Side-chain edits to a minibinder for the repressor LldR

Our target was the DNA-binding transcriptional repressor LldR from Hyphomicrobiales, possibly a single domain of it.

Target sequence: MLIEGEMAYLAAERWAPDDMARLETALANMSREEDELGTVDEDLAFRAAIVAASHNKMGIAVYASKMPSIRIGMNMQRGVYKLLPKSRKPQGLKEHRAILDLIRDRKAAEVRDAIYNHISYFHSDLRRYG

Starting binder sequence: LLEEIKRIMKNEEPSLEVLERLEKLFLELEETAPEDAMRIFMRIMYFISRYDPEFPNFGPGAPPLDPEEDNN

Predicted starting complex, target first:
Amino acid sequence: MLIEGEMAYLAAERWAPDDMARLETALANMSREEDELGTVDEDLAFRAAIVAASHNKMGIAVYASKMPSIRIGMNMQRGVYKLLPKSRKPQGLKEHRAILDLIRDRKAAEVRDAIYNHISYFHSDLRRYG
Amino acid sequence: LLEEIKRIMKNEEPSLEVLERLEKLFLELEETAPEDAMRIFMRIMYFISRYDPEFPNFGPGAPPLDPEEDNN
Repeated sequence: MLIEGEMAYLAAERWAPDDMARLETALANMSREEDELGTVDEDLAFRAAIVAASHNKMGIAVYASKMPSIRIGMNMQRGVYKLLPKSRKPQGLKEHRAILDLIRDRKAAEVRDAIYNHISYFHSDLRRYG
Repeated sequence: LLEEIKRIMKNEEPSLEVLERLEKLFLELEETAPEDAMRIFMRIMYFISRYDPEFPNFGPGAPPLDPEEDNN
């Protein structure tokens, strides 16, 4: 839970222009013609780009070791998302764009909080449905 | 499939290998018995959270994370 938010904090402080270009590309890859979440792989690429922009070698290594299990959980969550009413689905692309904007604007504490809220939003909707 | 998923979670410790097996079974369960998938999903998320704390802790006995539930 903590590492992705902390890496985004550092990314907001540390990103260089090449990092921002990679973040914008990753978000554009998720921005197909639909207001959906993008694929799991596209979402993971966006998250990995944030972690890389942190320039924290230990954090990057720890996140890479967690990537396989994060991917597994996201695959299962995406299947469950199909069963939810549209009003209850995550606002993934809007949330990812907001995260990128906070990083671009160097809003480190705000992006850390936004990532924590992004993770928590799914749980509250799923609990009500199931 | 549901009983096999339950058996794995009961008898095995979480590891990447176990999570990979659960993923395959759960994705098949989603296709073949979506109501069962919905019912077991939270237990699976709790199981994953024991391996990967990046997932919020919402297993049995975990407190709600939804601020609206705090308004009781």

All structures and effects described here came from computation, and none was measured by experiment.

Trial 1. We begin with alanine in place of the binder's Phe55 and proline in place of Asp66, both in its long loop. Predicted affinity rose, making this the running best. Position 55 traded the target's Gly73 for Ser69, and position 66 lost its salt bridge to the target's Arg128. New links may have compensated, including binder Glu54 to target Lys66 and binder Asn57 to target Arg47.

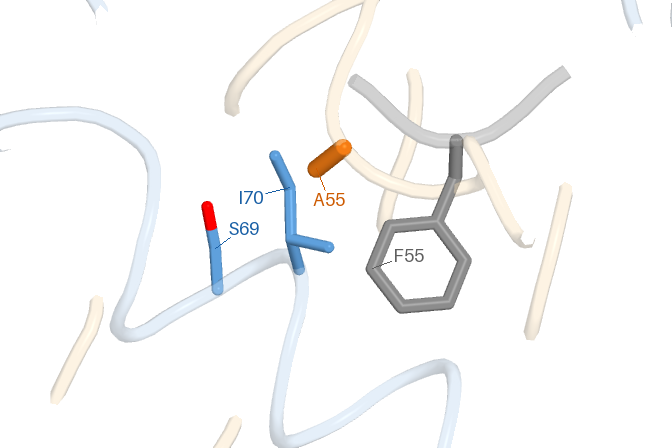
Alanine (orange) in place of Phe55 (gray) near the target's Ser69 and Ile70 (blue), with the old binder laid onto the new pose. Here and below, any dashes link polar atoms that lie close in one sampled model; some don't hold up in repeat predictions, and the text doesn't count them.

Trial 2. Next came valine in place of loop residue Pro56 and lysine in place of Asp70 in the binder's fourth helix. The pair was predicted to be tolerated, and the running best stood. Val56 exchanged the target's Leu126 for Phe122 and His123, while Lys70 found no lasting partner to replace aspartate's salt bridge with the target's Arg128.

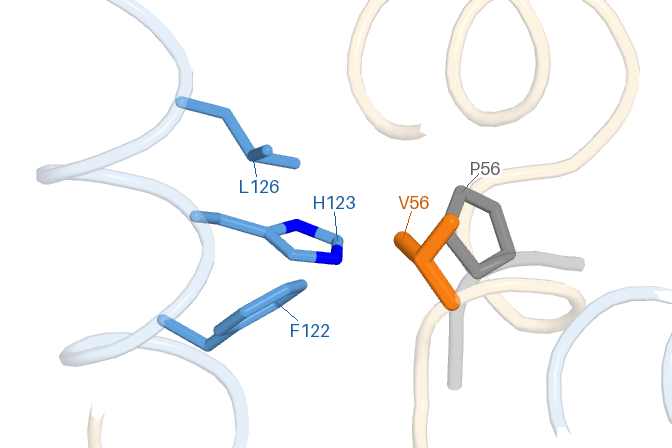
Valine in place of Pro56, with the target's Phe122, His123 and Leu126.

Trial 3. The fourth helix received isoleucine in place of Glu69 and, again, lysine in place of Asp70. This variant ranked higher and became the running best. Glu69 had only grazed the target, whereas Ile69 rested against its Val80, a plausible hydrophobic match. This time Lys70 formed a salt bridge with the target's Asp125 and a backbone hydrogen bond to its Tyr129, so either edit could have contributed.

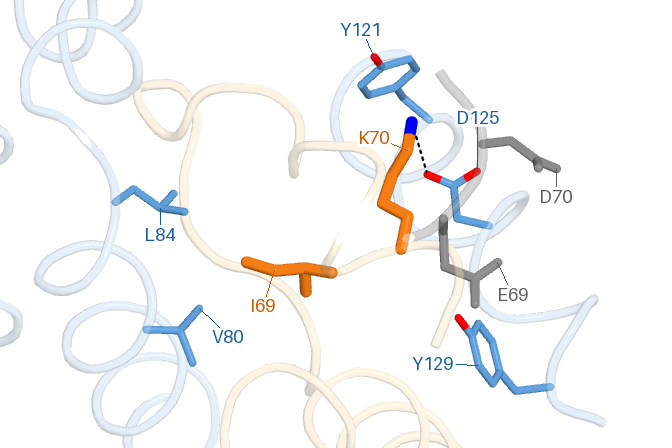
Isoleucine in place of Glu69 and lysine in place of Asp70, old binder superimposed, with the target's Val80, Leu84, Asp125 and Tyr129.

Trial 4. With alanine in place of the binder's loop residue Glu54 and threonine in place of Ile69, predicted affinity fell sharply. Ala54 touched the target's Ile70 but lost the salt bridge to its Lys66 and the hydrogen bond to its Ile3 backbone. The smaller, more polar Thr69 let go of the target's Val80. Both losses probably mattered.

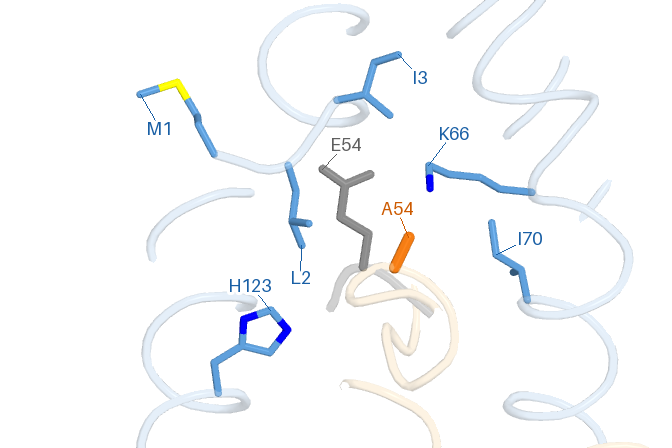
Alanine in place of Glu54, near the target's Ile3, Lys66 and Ile70.

Trial 5. Here the binder had aspartate in place of Glu30 in its second helix and phenylalanine in place of Ala62 in the loop. It ranked lower. Asp30 still met the target's Gly79 but lost the hydrogen bond to its Val80 backbone, perhaps for lack of reach. Phe62 gained packing against the target's Gln77 and Tyr81, so added contact alone did not ensure a better design.

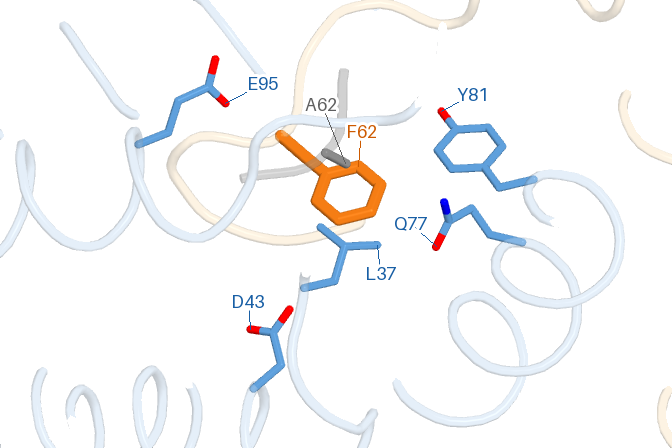
Phenylalanine in place of Ala62, with the target's Gln77, Tyr81 and Glu95.

Trial 6. The loop took lysine in place of Gly59 and leucine in place of Ala62. These edits were predicted to destabilize the complex severely. Gly59's backbone hydrogen bond to the target's His118 disappeared, neither new residue held a contact, and the binder sat in a different pose. This stretch may have needed glycine's flexibility or small size.

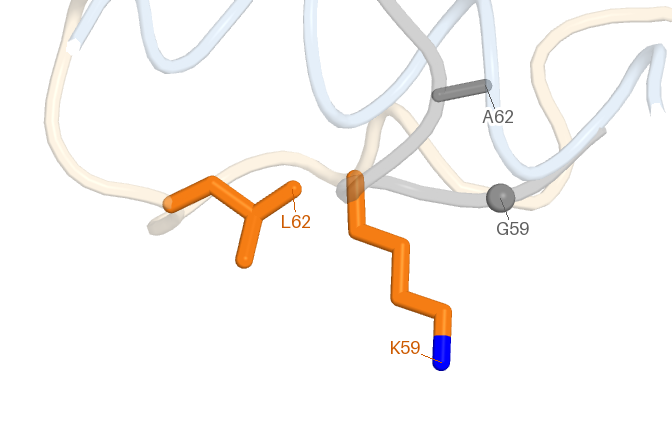
Lysine in place of Gly59 and leucine in place of Ala62, old binder superimposed, with no target residue near enough to draw.

Trial 7. Valine in place of Phe26, in the second helix, came with serine in place of Glu54. The binder was predicted to bind far more weakly. Phenylalanine had spanned the target's Met76 and Val80, but valine reached only Met76. Short, uncharged Ser54 kept neither of glutamate's bonds to the target's Lys66 and Ile3.

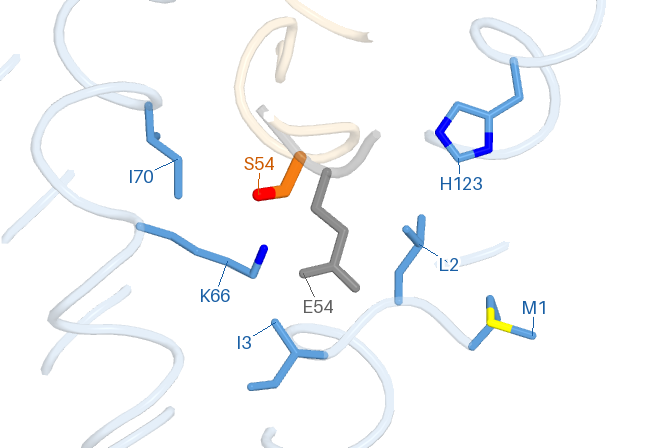
Serine in place of Glu54, beside the target's Ile3, Lys66 and Ile70.

Trial 8. A loop with valine in place of Glu54 and leucine in place of Gly61 ranked far lower. Val54 lay against the target's Glu4 and Ile70 without glutamate's polar bonds. Leu61 reached the target's Phe46, Arg47, His96 and Ile99, but the binder's Met42 and Met45 left the target's Phe122, suggesting that new packing came at a cost elsewhere.

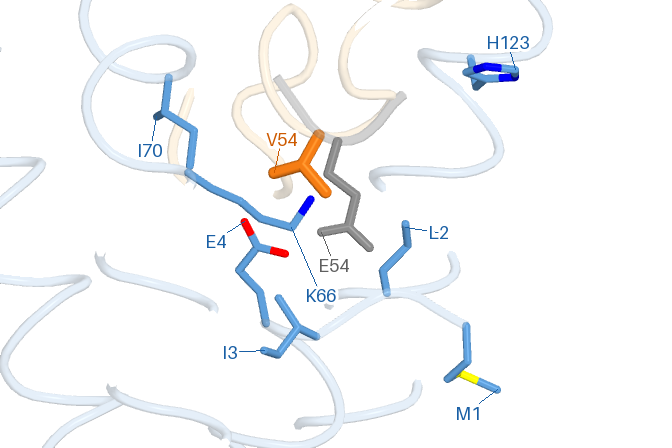
Valine in place of Glu54, with the target's Glu4, Lys66 and Ile70.

Trial 9. Now to the binder's third helix, with isoleucine in place of Met42 and glutamine in place of Met45. The pair was predicted to be highly damaging. Met42 had covered the target's Phe122, Leu126 and Tyr129, of which isoleucine kept only Leu126. Met45 had bridged the target's Met76 and Phe122, whereas polar glutamine merely brushed the surface. Long, flexible, nonpolar chains seemed to suit this patch.

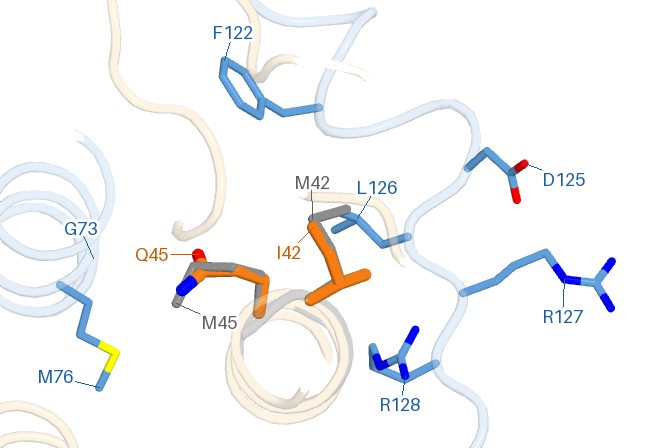
Isoleucine in place of Met42 and glutamine in place of Met45, with the target's Met76, Phe122 and Leu126.

Trial 10. Histidine went in place of the third helix's Ile48, and isoleucine in place of the loop's Pro66. Predicted affinity fell steeply. His48 swapped nonpolar contact with the target's Met76 for hydrogen bonds to its Ser69, Ile66 lost proline's hold on the target's Leu84, and the pose shifted. The new bonds apparently could not repay the lost packing.

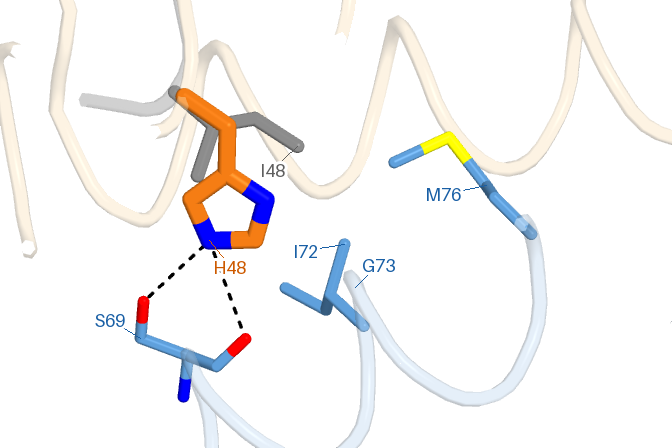
Histidine in place of Ile48, near the target's Ser69 and Met76.

Trial 11. With aspartate in place of Asn57 and phenylalanine in place of Leu65, both in the loop, the binder was predicted to bind more weakly. Neutral Asn57 had hydrogen-bonded to the target's Glu4 and Arg47; aspartate lost those bonds and set a negative charge beside Glu4, probably repelling it. Phe65 kept the target's Tyr81 but traded its Phe122 for Val80.

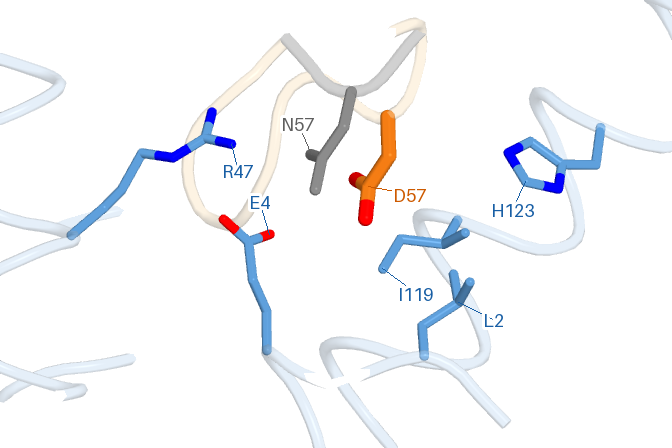
Aspartate in place of Asn57, with the target's Glu4, Arg47 and Ile119.

Trial 12. This variant carried phenylalanine in place of Leu27 in the second helix and glutamine in place of the loop's Gly61. It ranked lower. Both larger residues made firmer contact, Phe27 with the target's Asn75 and Met76, and Gln61 with its Glu95. Yet packing against the target's Ile72, Phe122 and Leu84 was lost elsewhere, perhaps because the bulk disturbed the fit.

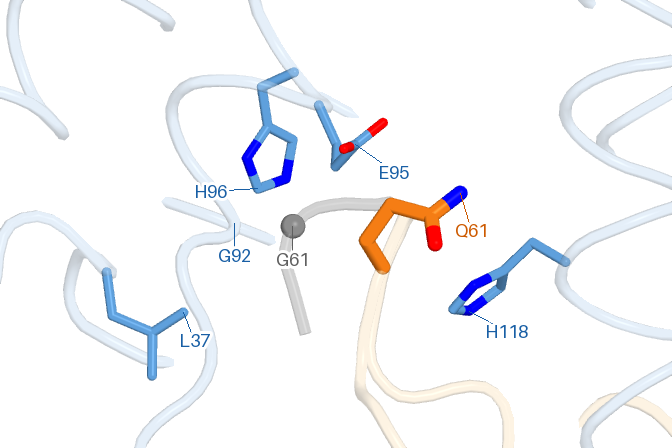
Glutamine in place of Gly61, near the target's Gly92, Glu95 and His96.

Trial 13. Leucine in place of Pro56 and tyrosine in place of Pro63, both in the loop, left predicted affinity about level and were not kept. Leu56 still lay against the target's Phe122 and Leu126. Tyr63 preserved the hydrogen bond to the target's Tyr81, which came from the backbone and so presumably did not require proline.

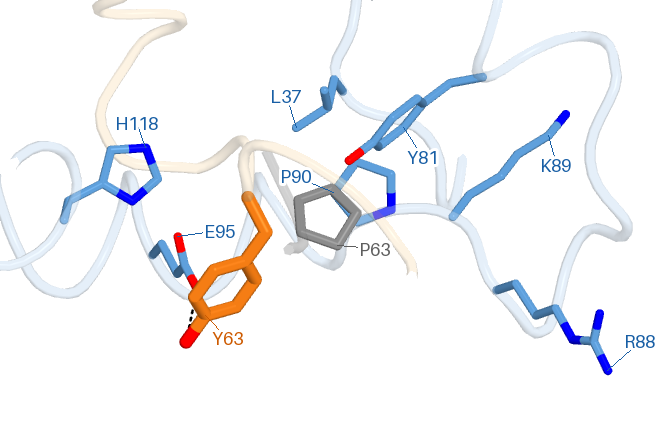
Tyrosine in place of Pro63, with the target's Tyr81, Arg88 and Pro90.

Trial 14. Lysine in place of the third helix's Met38 was paired with valine in place of the loop's Pro56. The combination was predicted to be advantageous and became the running best. Lys38 touched the target's Leu83 as methionine had, and Val56 kept only its Phe122, which hardly explained the gain. New hydrogen bonds may have helped, from binder Glu54 to the target's Glu4 backbone and from the binder's Pro64 backbone to target Tyr81.

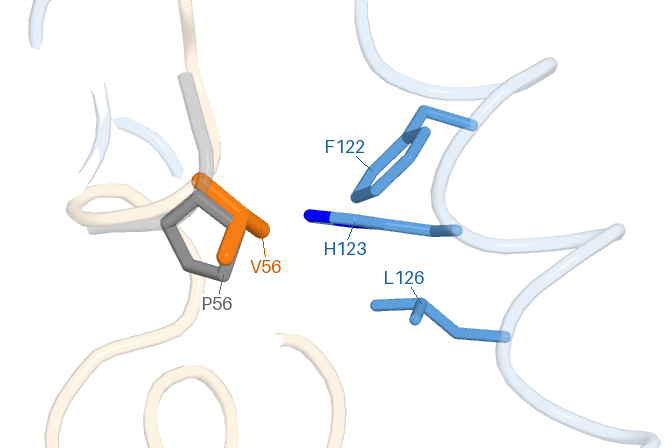
Valine in place of Pro56, beside the target's Phe122, His123 and Leu126.

Trial 15. The binder then took glutamate in place of Met42 and serine in place of the loop's Pro60. It ranked much lower. Glu42 brought charge to a largely nonpolar patch and lost the target's Phe122 and Asp125. Ser60 gave up proline's seat against the target's Arg47, Glu95, His96 and Ile99. Either could have caused the accompanying shift in pose.

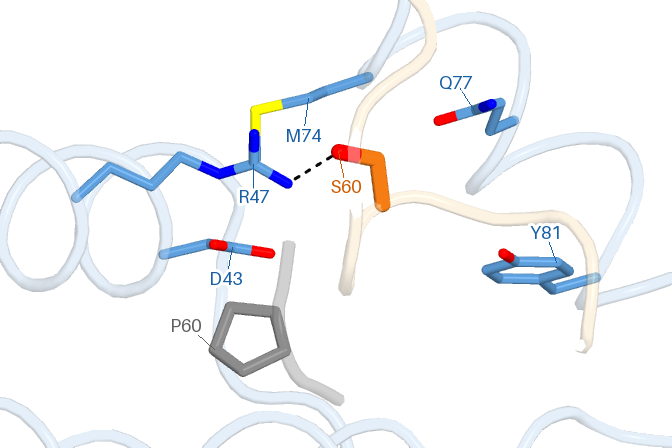
Serine in place of Pro60, old binder superimposed, with the target's Arg47, Met74, Gln77 and Tyr81.

Trial 16. Valine in place of the second helix's Leu22, with leucine in place of the fourth helix's Ile69, was predicted to be tolerated, and the running best stayed. Leu22 had scarcely reached the target, so there was little to lose. Leu69 retained the target's Val80 and Leu84 and added its Tyr81, while gains and losses elsewhere seemed to balance.

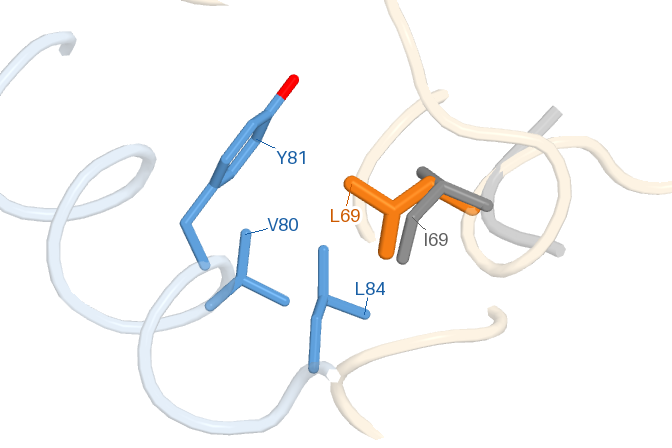
Leucine in place of Ile69, with the target's Val80, Tyr81 and Leu84.

Trial 17. With valine in place of the binder's Glu30 and aspartate in place of its Asn57, predicted affinity fell. Val30 preserved the packing, but its side chain could not hydrogen-bond to the target's Val80 backbone. Asp57 did form a salt bridge with the target's Arg47 this time, yet again faced the like charge of its Glu4.

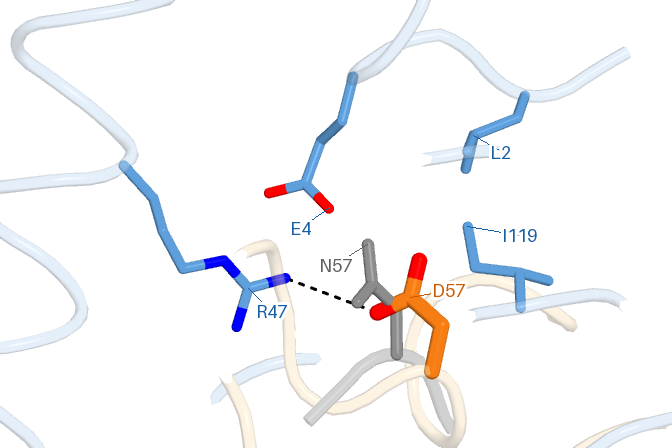
Aspartate in place of Asn57, near the target's Glu4 and Arg47.

Trial 18. Glutamate in place of the loop's Asn57 and tryptophan in place of the fourth helix's Asn71 were predicted to destabilize the complex greatly. Glu57 left the target's Glu4, Arg47 and Ile119 for its Leu2, as though the site suited neither its length nor its charge. Trp71 found no lasting contact.

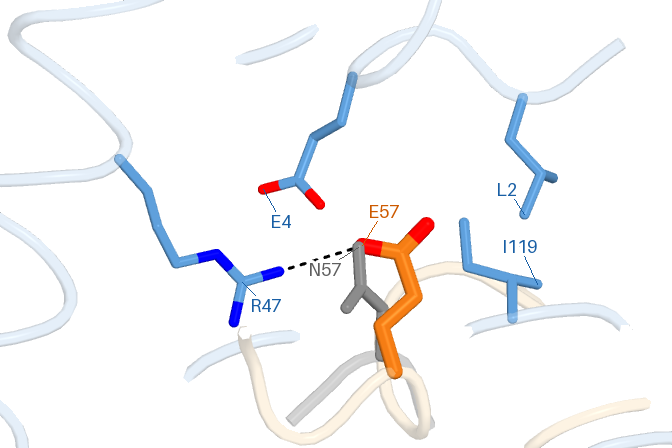
Glutamate in place of Asn57, with the target's Leu2, Glu4, Arg47 and Ile119.

Trial 19. Tyrosine went in place of the third helix's Ile44, and histidine in place of the loop's Glu54. This binder was predicted to bind much more weakly. Tyr44 stayed against the target's Met76. His54 kept the hydrogen bond to the target's Ile3 but lost the one to its Glu4, along with the salt bridge to its Lys66. Every replacement of Glu54 lost that bridge, suggesting it mattered, although each came with another edit.

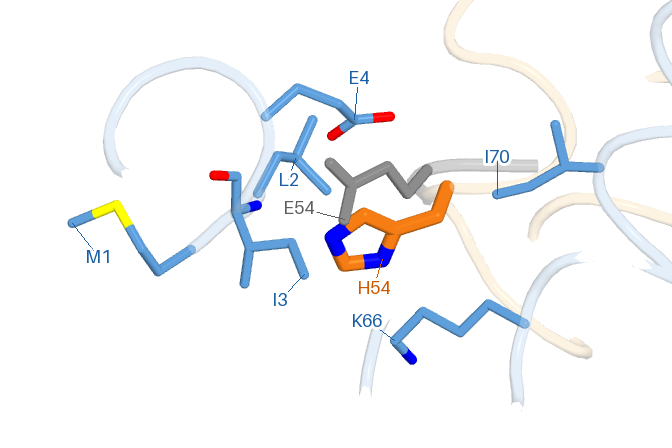
Histidine in place of Glu54, with the target's Ile3, Glu4, Lys66 and Ile70.

The overall best was the design from trial 14, which ranked far higher than the start. It carried Lys38, Ala55, Val56, Pro66, Ile69 and Lys70.

Final binder sequence: LLEEIKRIMKNEEPSLEVLERLEKLFLELEETAPEDAKRIFMRIMYFISRYDPEAVNFGPGAPPLPPEIKNN

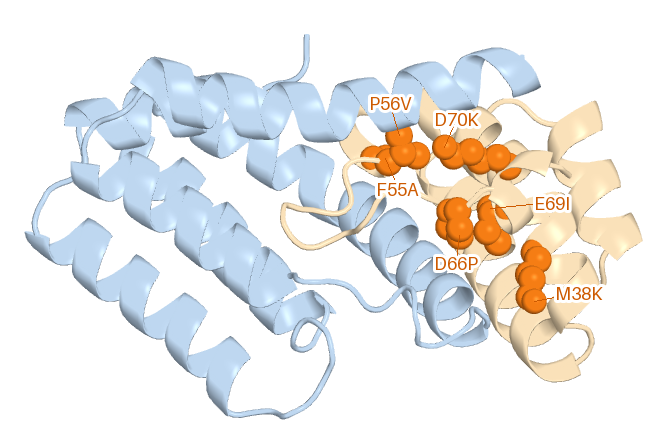
The final complex, with the target pale blue, the binder pale orange and the side chains that differ from the start as orange spheres.

So what did this target want from a binder? Edits always came in pairs, so the preferences of single positions are inferences. Along the helices, the predictions favored substantial nonpolar side chains: binder Phe26, Phe41 and Ile48 over the target's Met76 and Val80 patch, methionines at 42 and 45 against its Phe122, and isoleucine or leucine at 69 against its Val80 and Leu84. Beside these, binder Glu30 reached the target's Val80 backbone, and binder Lys70 paired with target Asp125.

In the binder's loop, the predictions favored glutamate at 54 for the target's Lys66 and Ile3, neutral asparagine at 57 between its Glu4 and Arg47, and a compact run of glycine, proline, glycine and alanine at 59 to 62. Binder positions 56 and 63 were more forgiving. The predictions argued against an acid at 57, bulk in that compact run, and polar replacements at 42, 45 or 48, even when such edits made new contacts.